The starting design was a 116-residue nanobody that lay against a helix of the hydrogenase maturation factor HypA from Ignavibacteriota, with its CDR3 reaching a neighbouring strand. All structures and outcomes described here were computed predictions, untested by experiment.

Target sequence: MHELSVAQSIVEIIQQHVPRSEWERVAAVRLKIGAIAGVVPESLEFSFQAITAESTMSHARLEIESIPFRIHCHTCLTTAENEIGVAQCSSCGSTDTNIISGSELDVSEIEIADPEAVRP

Starting binder, numbered sequentially rather than by an antibody scheme: QVQLVESGGGLVRTGGSLRLSCAASGSLSSEVLTKWYRQAPGLQREWIATIGSKGRAIYASSVEGRFTGSRENEETVYLYLNNLEPEDTAVYYCEVRDIRRKRAYWGQGTQVTVSS

Computed backbone of the complex, before any changes:
């Protein structure tokens, strides 16, 4: 299950960057997920909940930013969102392009809450 | 603005069953998670179930095997409470996270009381 493996990796990243004594204070984990990363955001959040639900990270939520598929055309010198997986420039038809975004699968921020501020 | 309404709570004897519902007053996206919590007087709120947009569900160990969640559609989820015990007495809340809209909604809760 691809999303389960990704969720496990996110937990490992948190554990690498956050001291164990502060894991229960993780409020949010901000992610960038590209259009061609092969990860369904709802399935990822479900899997993350499944592995953290009865742990010290149970308060953590995922906040997912979707990143569009974009290419840069070296002929036109433009960057634009393109049809998923199509690396041909829609303006001039050139195949001399680079993928600029769309494969992201990154943790961009881990939010740690003050215990007093988070508790109702 | 979407509002959630829990319903289906009530008074039931030990061993009894109830069906709770969580219904949204407006449209949600196709990517939603519905989470159920409960809170007994004087205790911290306890997560008990999560139901995905396609109906997959996970449960807290305290209720697994007795409670079953199901999704009718994006706006409506049920939680079937079976073999209820006095310890299940609590206010039951639903939370919906709309992943596409990046919004979370809570209901006001529905009371479940299990008598011995």
């Amino acid at each position: 299950m691809h999303e389960l493996s990704v969720a496990q990796s996110i937990v490992e990243i948190i554990q690498q960057h956050v001291p164990r004594s502060e894991w229960e204070r993780v409020a949010a984990v901000r992610l960038k997920i590209g259009a061609i990363a092969g990860v369904v955001p709802e399935s990822l959040e479900f899997s993350f909940q499944a592995i953290t639900a009865e742990s010290t990270m149970s308060h953590a939520r995922l906040e997912i930013e979707s990143i569009p598929f974009r290419i840069h055309c070296h002929t036109c010198l433009t960057t634009a969102e393109n049809e998923i997986g199509v690396a041909q420039c829609s303006s001039c038809g050139s195949t001399d392009t680079n993928i600029i975004s769309g494969s992201e699968l990154d943790v961009s921020e881990i939010e740690i809450a003050d215990p007093e501020a988070v508790r109702p | 603005q979407v509002q959630l309404v829990e319903s289906g709570g009530g008074l039931v004897r030990t061993g009894g069953s109830l069906r709770l519902s969580c219904a949204a007053s407006g449209s949600l996206s196709s990517e939603v998670l519905t989470k159920w919590y409960r809170q007994a007087p004087g205790l911290q709120r306890e997560w008990i179930a999560t139901i995905g947009s396609k109906g997959r569900a996970i449960y807290a160990s305290s209720v697994e095997g007795r409670f079953t969640g199901s999704r009718e559609n994006e706006e409506t989820v049920y939680l079937y409470l079976n073999n209820l015990e006095p310890e299940d007495t609590a206010v039951y809340y639903c939370e919906v996270r709309d992943i596409r809209r990046k919004r979370a909604y809570w209901g006001q809760g529905t009371q479940v009381t299990v008598s011995s």

The binder's Leu33, Thr50, Arg56 and Ile58 gathered around target Phe46, while its Glu31 and Ser53 met target Glu42 and its Lys35 hydrogen-bonded to target Gln49. From CDR3, Arg97 and Ile99 engaged target Glu45, and framework residues Trp47 and Ser61 contacted target Glu54. Each step mutated the template, meaning the best design up to that point.

The first step introduced Glu31→Tyr and Gly52→Lys, and the complex was predicted to be looser than with the template. Glu31 in CDR1 had rested against target Glu42, while Gly52 in CDR2 had only grazed target Glu42 and Phe46. The variant could not be placed reliably, so crowding by the larger side chains remained a conjecture.

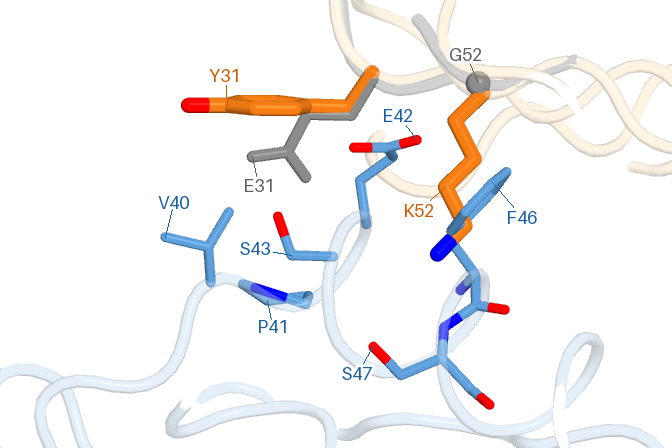
Glu31→Tyr and Gly52→Lys, overlaid on the template's pose near target Glu42 and Phe46, with old side chains gray, new ones orange and target residues blue. Dashes in these pictures mark polar contacts in a single prediction; the text goes by what most predictions agree on, which may be fewer bonds.

The modelled affinity of the Thr50→Phe and Arg97→Ile variant sank below the template's. Thr50 in CDR2 had touched target Phe46, and Arg97 had made a salt bridge with target Glu45 and a hydrogen bond to the backbone of target Leu62. An isoleucine side chain could supply neither polar link, and no dependable pose emerged.

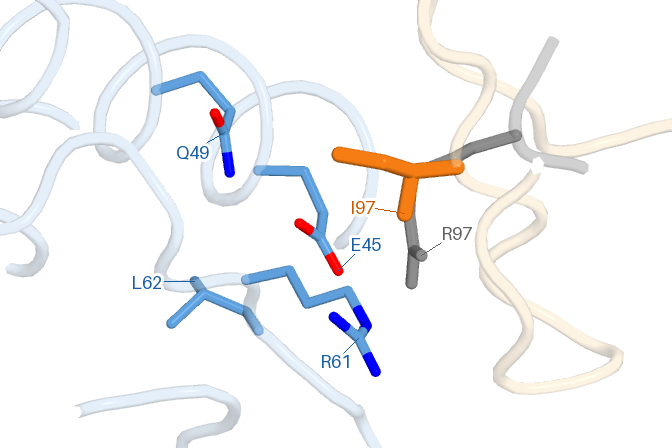
Arg97→Ile beside target Glu45, Gln49, Arg61 and Leu62.

Once Thr50→Gln and Arg97→Leu were introduced, the predicted interaction weakened. Leucine also lacked arginine's polar tip, while glutamine lengthened the side chain facing target Phe46. With the binder's placement uncertain and the same two positions changed, their contributions could not be separated.

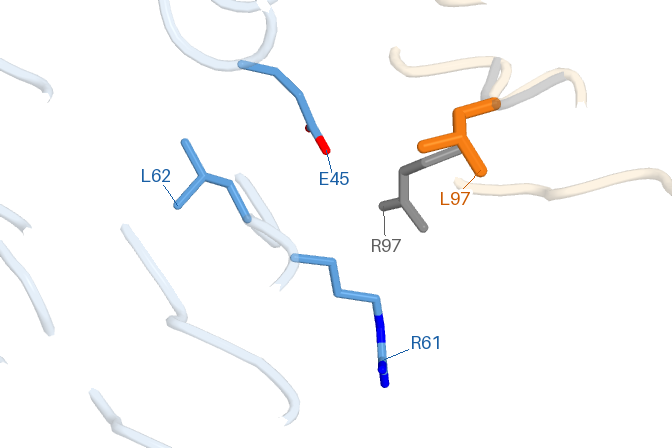
Arg97→Leu, overlaid on the template's pose near target Glu45, Arg61 and Leu62.

As long as it carried Ser53→Thr and Ile58→Trp, the binder was expected to underperform the template. In CDR2, Ser53 had hydrogen-bonded to target Glu42, and Ile58 had fitted against target Phe46, Gln49 and Ala50. An added methyl group or a broad indole may have disturbed that fit, though no reliable structure showed how.

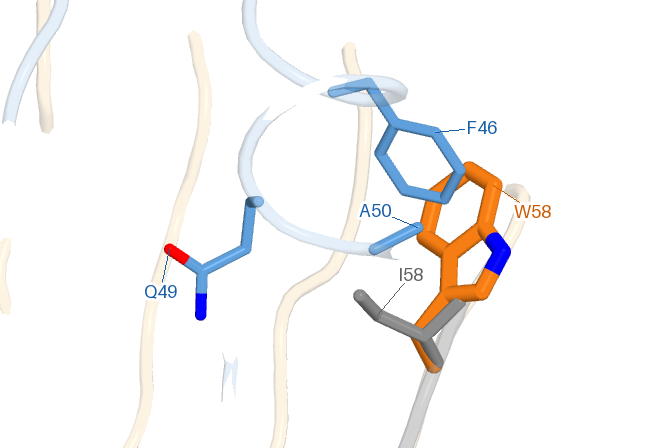
Ile58→Trp, overlaid on the template's pose near target Phe46, Gln49 and Ala50.

Next came Lys35→Leu and Arg56→Glu. Together they hurt predicted binding and left the pose unresolved. Leucine could not reproduce the hydrogen bond from Lys35 to target Gln49, a plausible cost, while the second mutation reversed the charge of a side chain lying on target Phe46. The starting design remained the template.

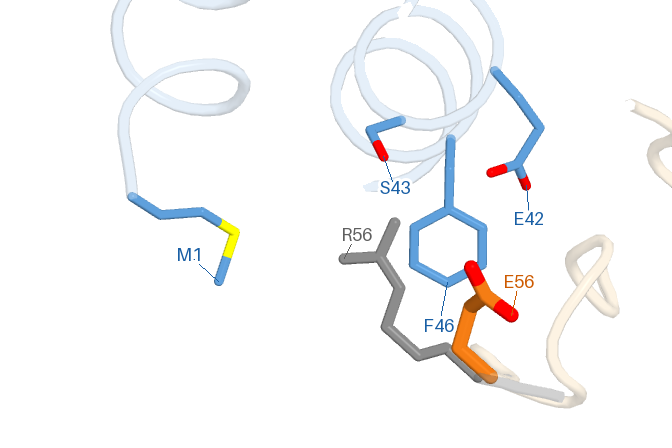
Arg56→Glu, overlaid on the template's pose near target Glu42, Ser43 and Phe46.

The computed effect of Arg56→Glu with Arg97→Trp on binding was favorable, and this variant became the template. Trp97 gave up the salt bridge but still hydrogen-bonded to target Glu45, and lay against target Arg61 and Glu63. Replacing arginine also removed a positive charge beside Arg61, which gained a salt bridge with binder Glu95. Binder Glu56 stayed on target Phe46, although near the like charge of target Glu42. The contacts suggested a better match to the strand, but neither mutation was tested alone.

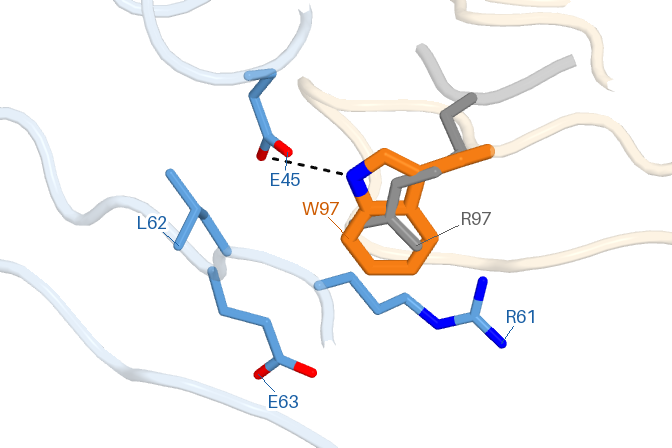
Arg97→Trp beside target Glu45, Arg61, Leu62 and Glu63.

With Leu33→Ala and Ile99→Tyr, the complex was predicted to be far looser than with the new template. Leu33 had covered target Glu45 and Phe46, and Ile99 target Glu42 and Glu45. Shrinking one aliphatic side chain while enlarging the other may have spoiled the fit along the helix, and the binder found no clear position.

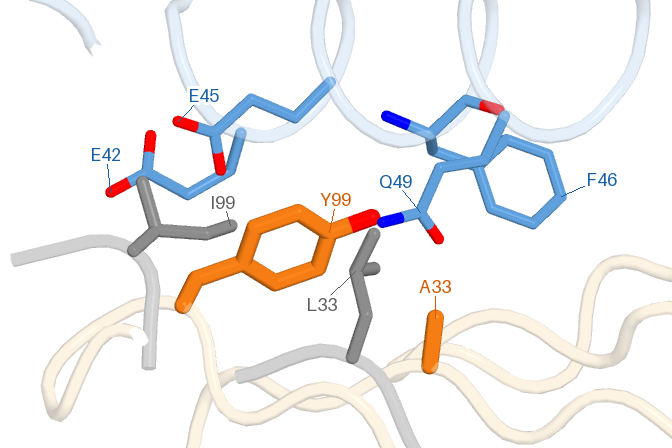
Leu33→Ala and Ile99→Tyr beside target Glu42, Glu45, Phe46 and Gln49.

The Leu33→Phe and Ala57→Ser variant's computed affinity fell far below the template's. Binder Ala57 had merely brushed target Phe46, whereas Leu33 had sat against both it and Glu45. A rigid ring at position 33 was therefore the likelier difficulty, although there was no trustworthy pose to confirm this.

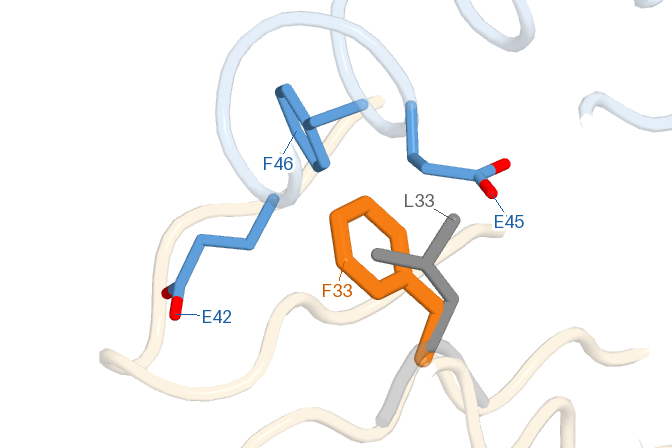
Leu33→Phe, overlaid on the template's pose near target Glu42, Glu45 and Phe46.

Once Lys35→His and Ser53→His were in place, the modelled interaction weakened sharply. In the template, Lys35 lay against target Gln49 and Ser53 hydrogen-bonded to target Glu42. The new contacts were indeterminate, but histidine, despite its polarity, may have offered neither the reach of lysine nor the compactness of serine.

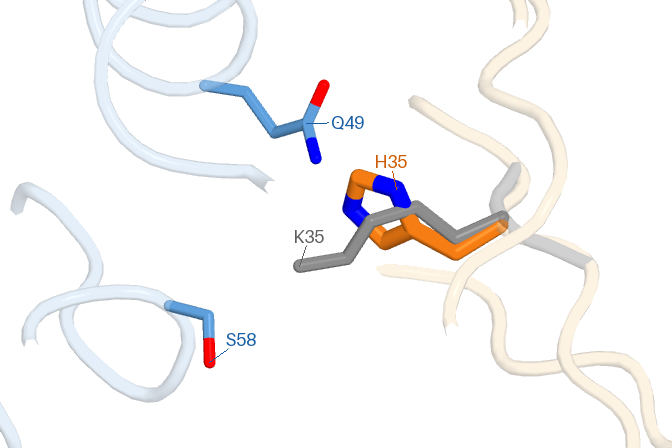
Lys35→His, overlaid on the template's pose near target Gln49 and Ser58.

With Thr50→Tyr and Glu95→Gly included, the binder was expected to trail the template by a wide margin. Thr50 had touched target Phe46 and hydrogen-bonded to target Gln49, in a space perhaps too narrow for tyrosine. Glycine removed the CDR3 carboxylate that had paired with target Arg61. Either loss could have explained why no convincing pose appeared.

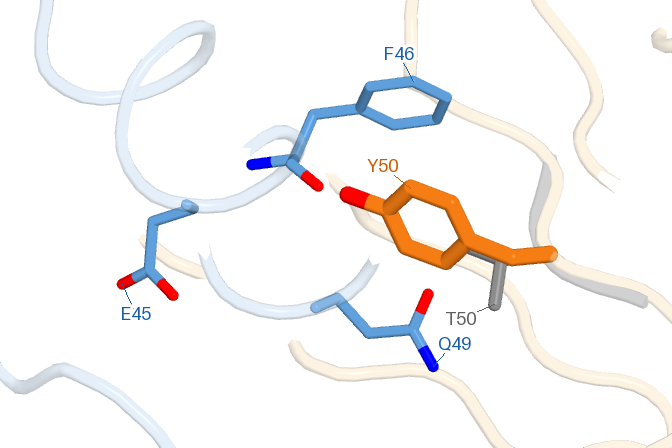
Thr50→Tyr, overlaid on the template's pose near target Glu45, Phe46 and Gln49.

The following step concerned Glu31→Ser and Thr50→Ala. They helped predicted binding, and both passed into the template. Glu31 had held a negative charge near target Glu42, whereas Ser31 nestled against that residue and hydrogen-bonded to it, apparently exchanging repulsion for attraction. Binder Ala50 still touched target Gln49 but gave up threonine's hydrogen bond and its contact with Phe46. Nearby, binder Leu33 left Phe46 and met Gln49, and binder Ser53 traded its hydrogen bond to Glu42 for simple packing. Which mutation mattered more was not established.

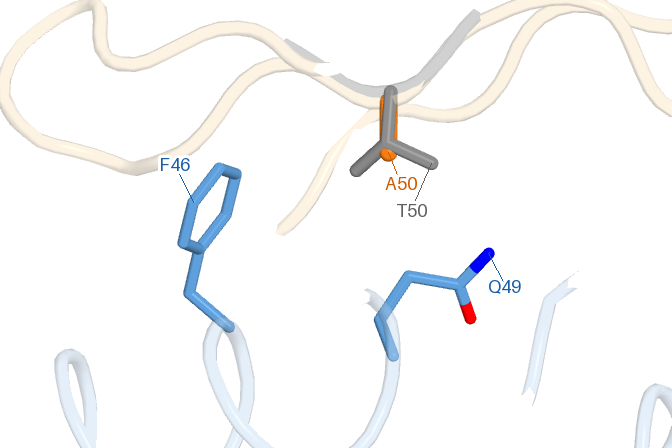
Thr50→Ala beside target Phe46 and Gln49.

The predicted effect of Ala50→Leu and Glu95→Trp on binding was strongly detrimental. Leucine added bulk where alanine had met target Gln49, and tryptophan could not keep the salt bridge to target Arg61. The pose was unreliable, but both possible liabilities echoed the earlier step at these two positions.

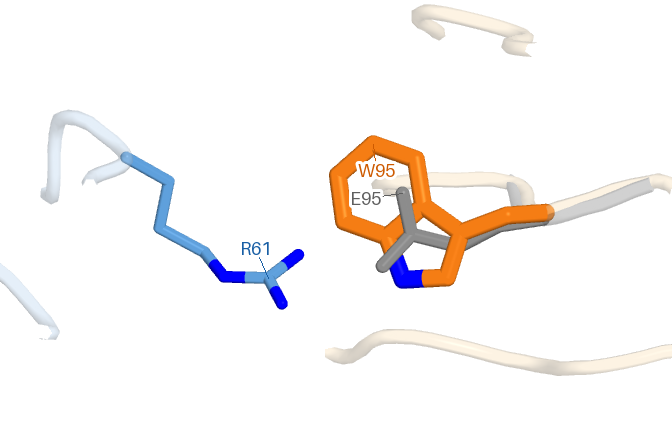
Glu95→Trp, overlaid on the template's pose near target Arg61.

The binder bearing Lys54→Tyr and Ala57→Thr was predicted to form a tighter complex than the template, which it replaced. Lys54 in CDR2 had made no lasting contact, but Tyr54 lay against target Val40 and Glu42 and hydrogen-bonded to the latter, a combination suited to a ring carrying a hydroxyl. Thr57, like alanine, only skimmed target Phe46, so tyrosine seemed the likelier contributor, though it was not tested alone. Binder Leu33 also regained Phe46, while Ile58 lost touch with target Gln49.

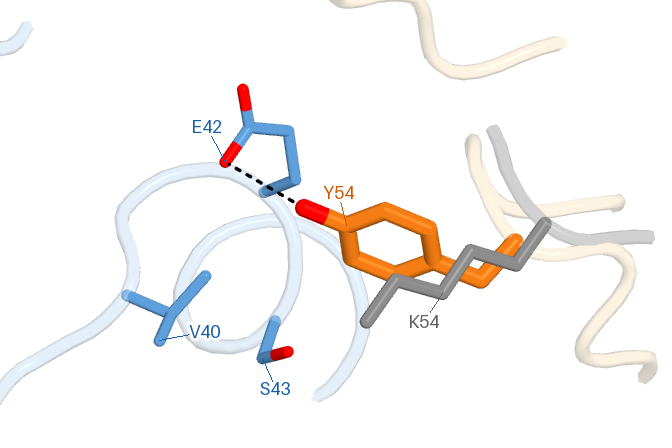
Lys54→Tyr beside target Val40, Glu42 and Ser43.

The expected affinity of the Ser53→Arg and Glu56→Leu variant dropped far below the template's. Ser53 had adjoined target Glu42 and Glu56 target Phe46, so a cation and a hydrophobic side chain looked like reasonable partners. The variant had no settled pose to explain the result, but arginine may have been too large for serine's place.

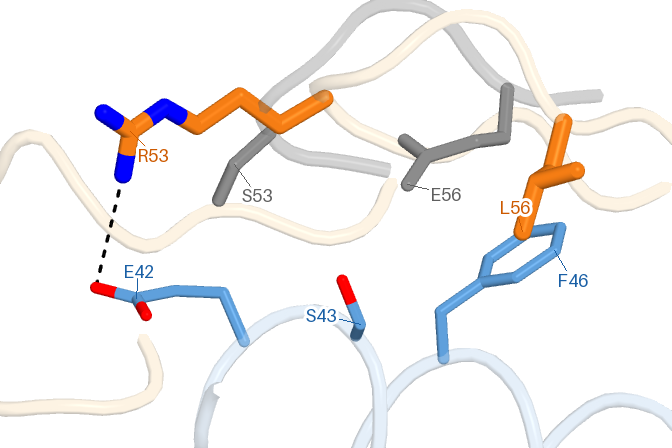
Ser53→Arg and Glu56→Leu beside target Glu42, Ser43 and Phe46.

When Glu95→Pro and Ala104→Leu entered CDR3, the computed interaction weakened greatly. Glu95 had been paired with target Arg61, which Ala104 had scarcely reached. Proline removed that charge and might also have strained the backbone, although without a credible pose a clash from leucine could not be excluded.

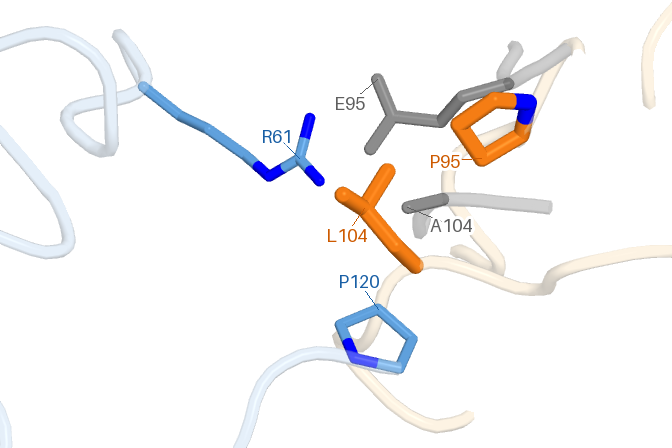
Glu95→Pro and Ala104→Leu, overlaid on the template's pose near target Arg61 and Pro120.

As long as Ser31→Glu and Tyr54→Glu were present, the binder was predicted to fall far short of the template. Both former side chains had hydrogen-bonded to target Glu42. The binder now adopted a different pose, with its Glu31 against target His2 and Leu4, bonded to the backbone of Glu3 and Leu4 but near the charge of Glu3, and its Glu54 against His2. Repulsion from Glu42 probably disfavored the original arrangement.

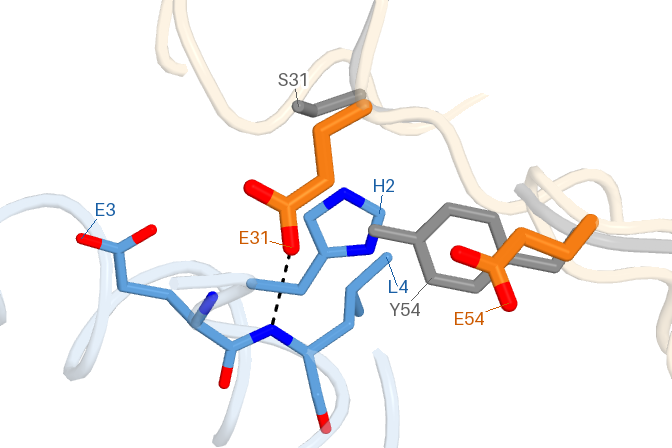
Ser31→Glu and Tyr54→Glu near target His2, Glu3 and Leu4, with the template overlaid on the new pose.

The best design thus carried Glu31→Ser, Thr50→Ala, Lys54→Tyr, Arg56→Glu, Ala57→Thr and Arg97→Trp. It was predicted to bind far better than the starting design, through a confidently modelled interface.

Final sequence: QVQLVESGGGLVRTGGSLRLSCAASGSLSSSVLTKWYRQAPGLQREWIAAIGSYGETIYASSVEGRFTGSRENEETVYLYLNNLEPEDTAVYYCEVWDIRRKRAYWGQGTQVTVSS

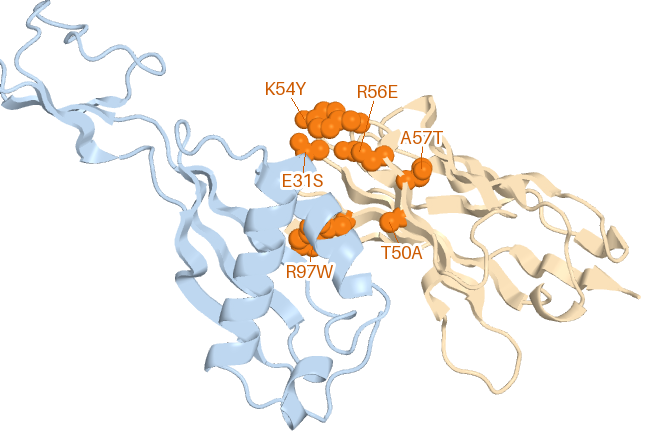
The final complex, with the target pale blue, the binder pale orange and side chains that differ from the start as orange spheres.

Taken together, the predictions favored a binder that met target Glu42 with neutral hydrogen-bond donors, serine at position 31 and tyrosine at 54, the latter also covering target Val40. Along the helix at target Glu45, Phe46 and Gln49, they favored the binder's aliphatic Leu33, Ile58 and Ile99, a long polar Lys35 and a small residue at 50. At the strand, they favored Trp97 lying across target Arg61 and Glu63, with binder Glu95 answering the charge of Arg61.

They disfavored acids at binder positions 31 and 54 together, larger side chains at 50 or 53, resizing Leu33, and replacing Lys35 or Glu95. Because mutations always came in pairs, each preference remained an inference, but the pattern pointed to compact side chains at the centre of the interface and hydrogen-bonding aromatic ones on its flanks.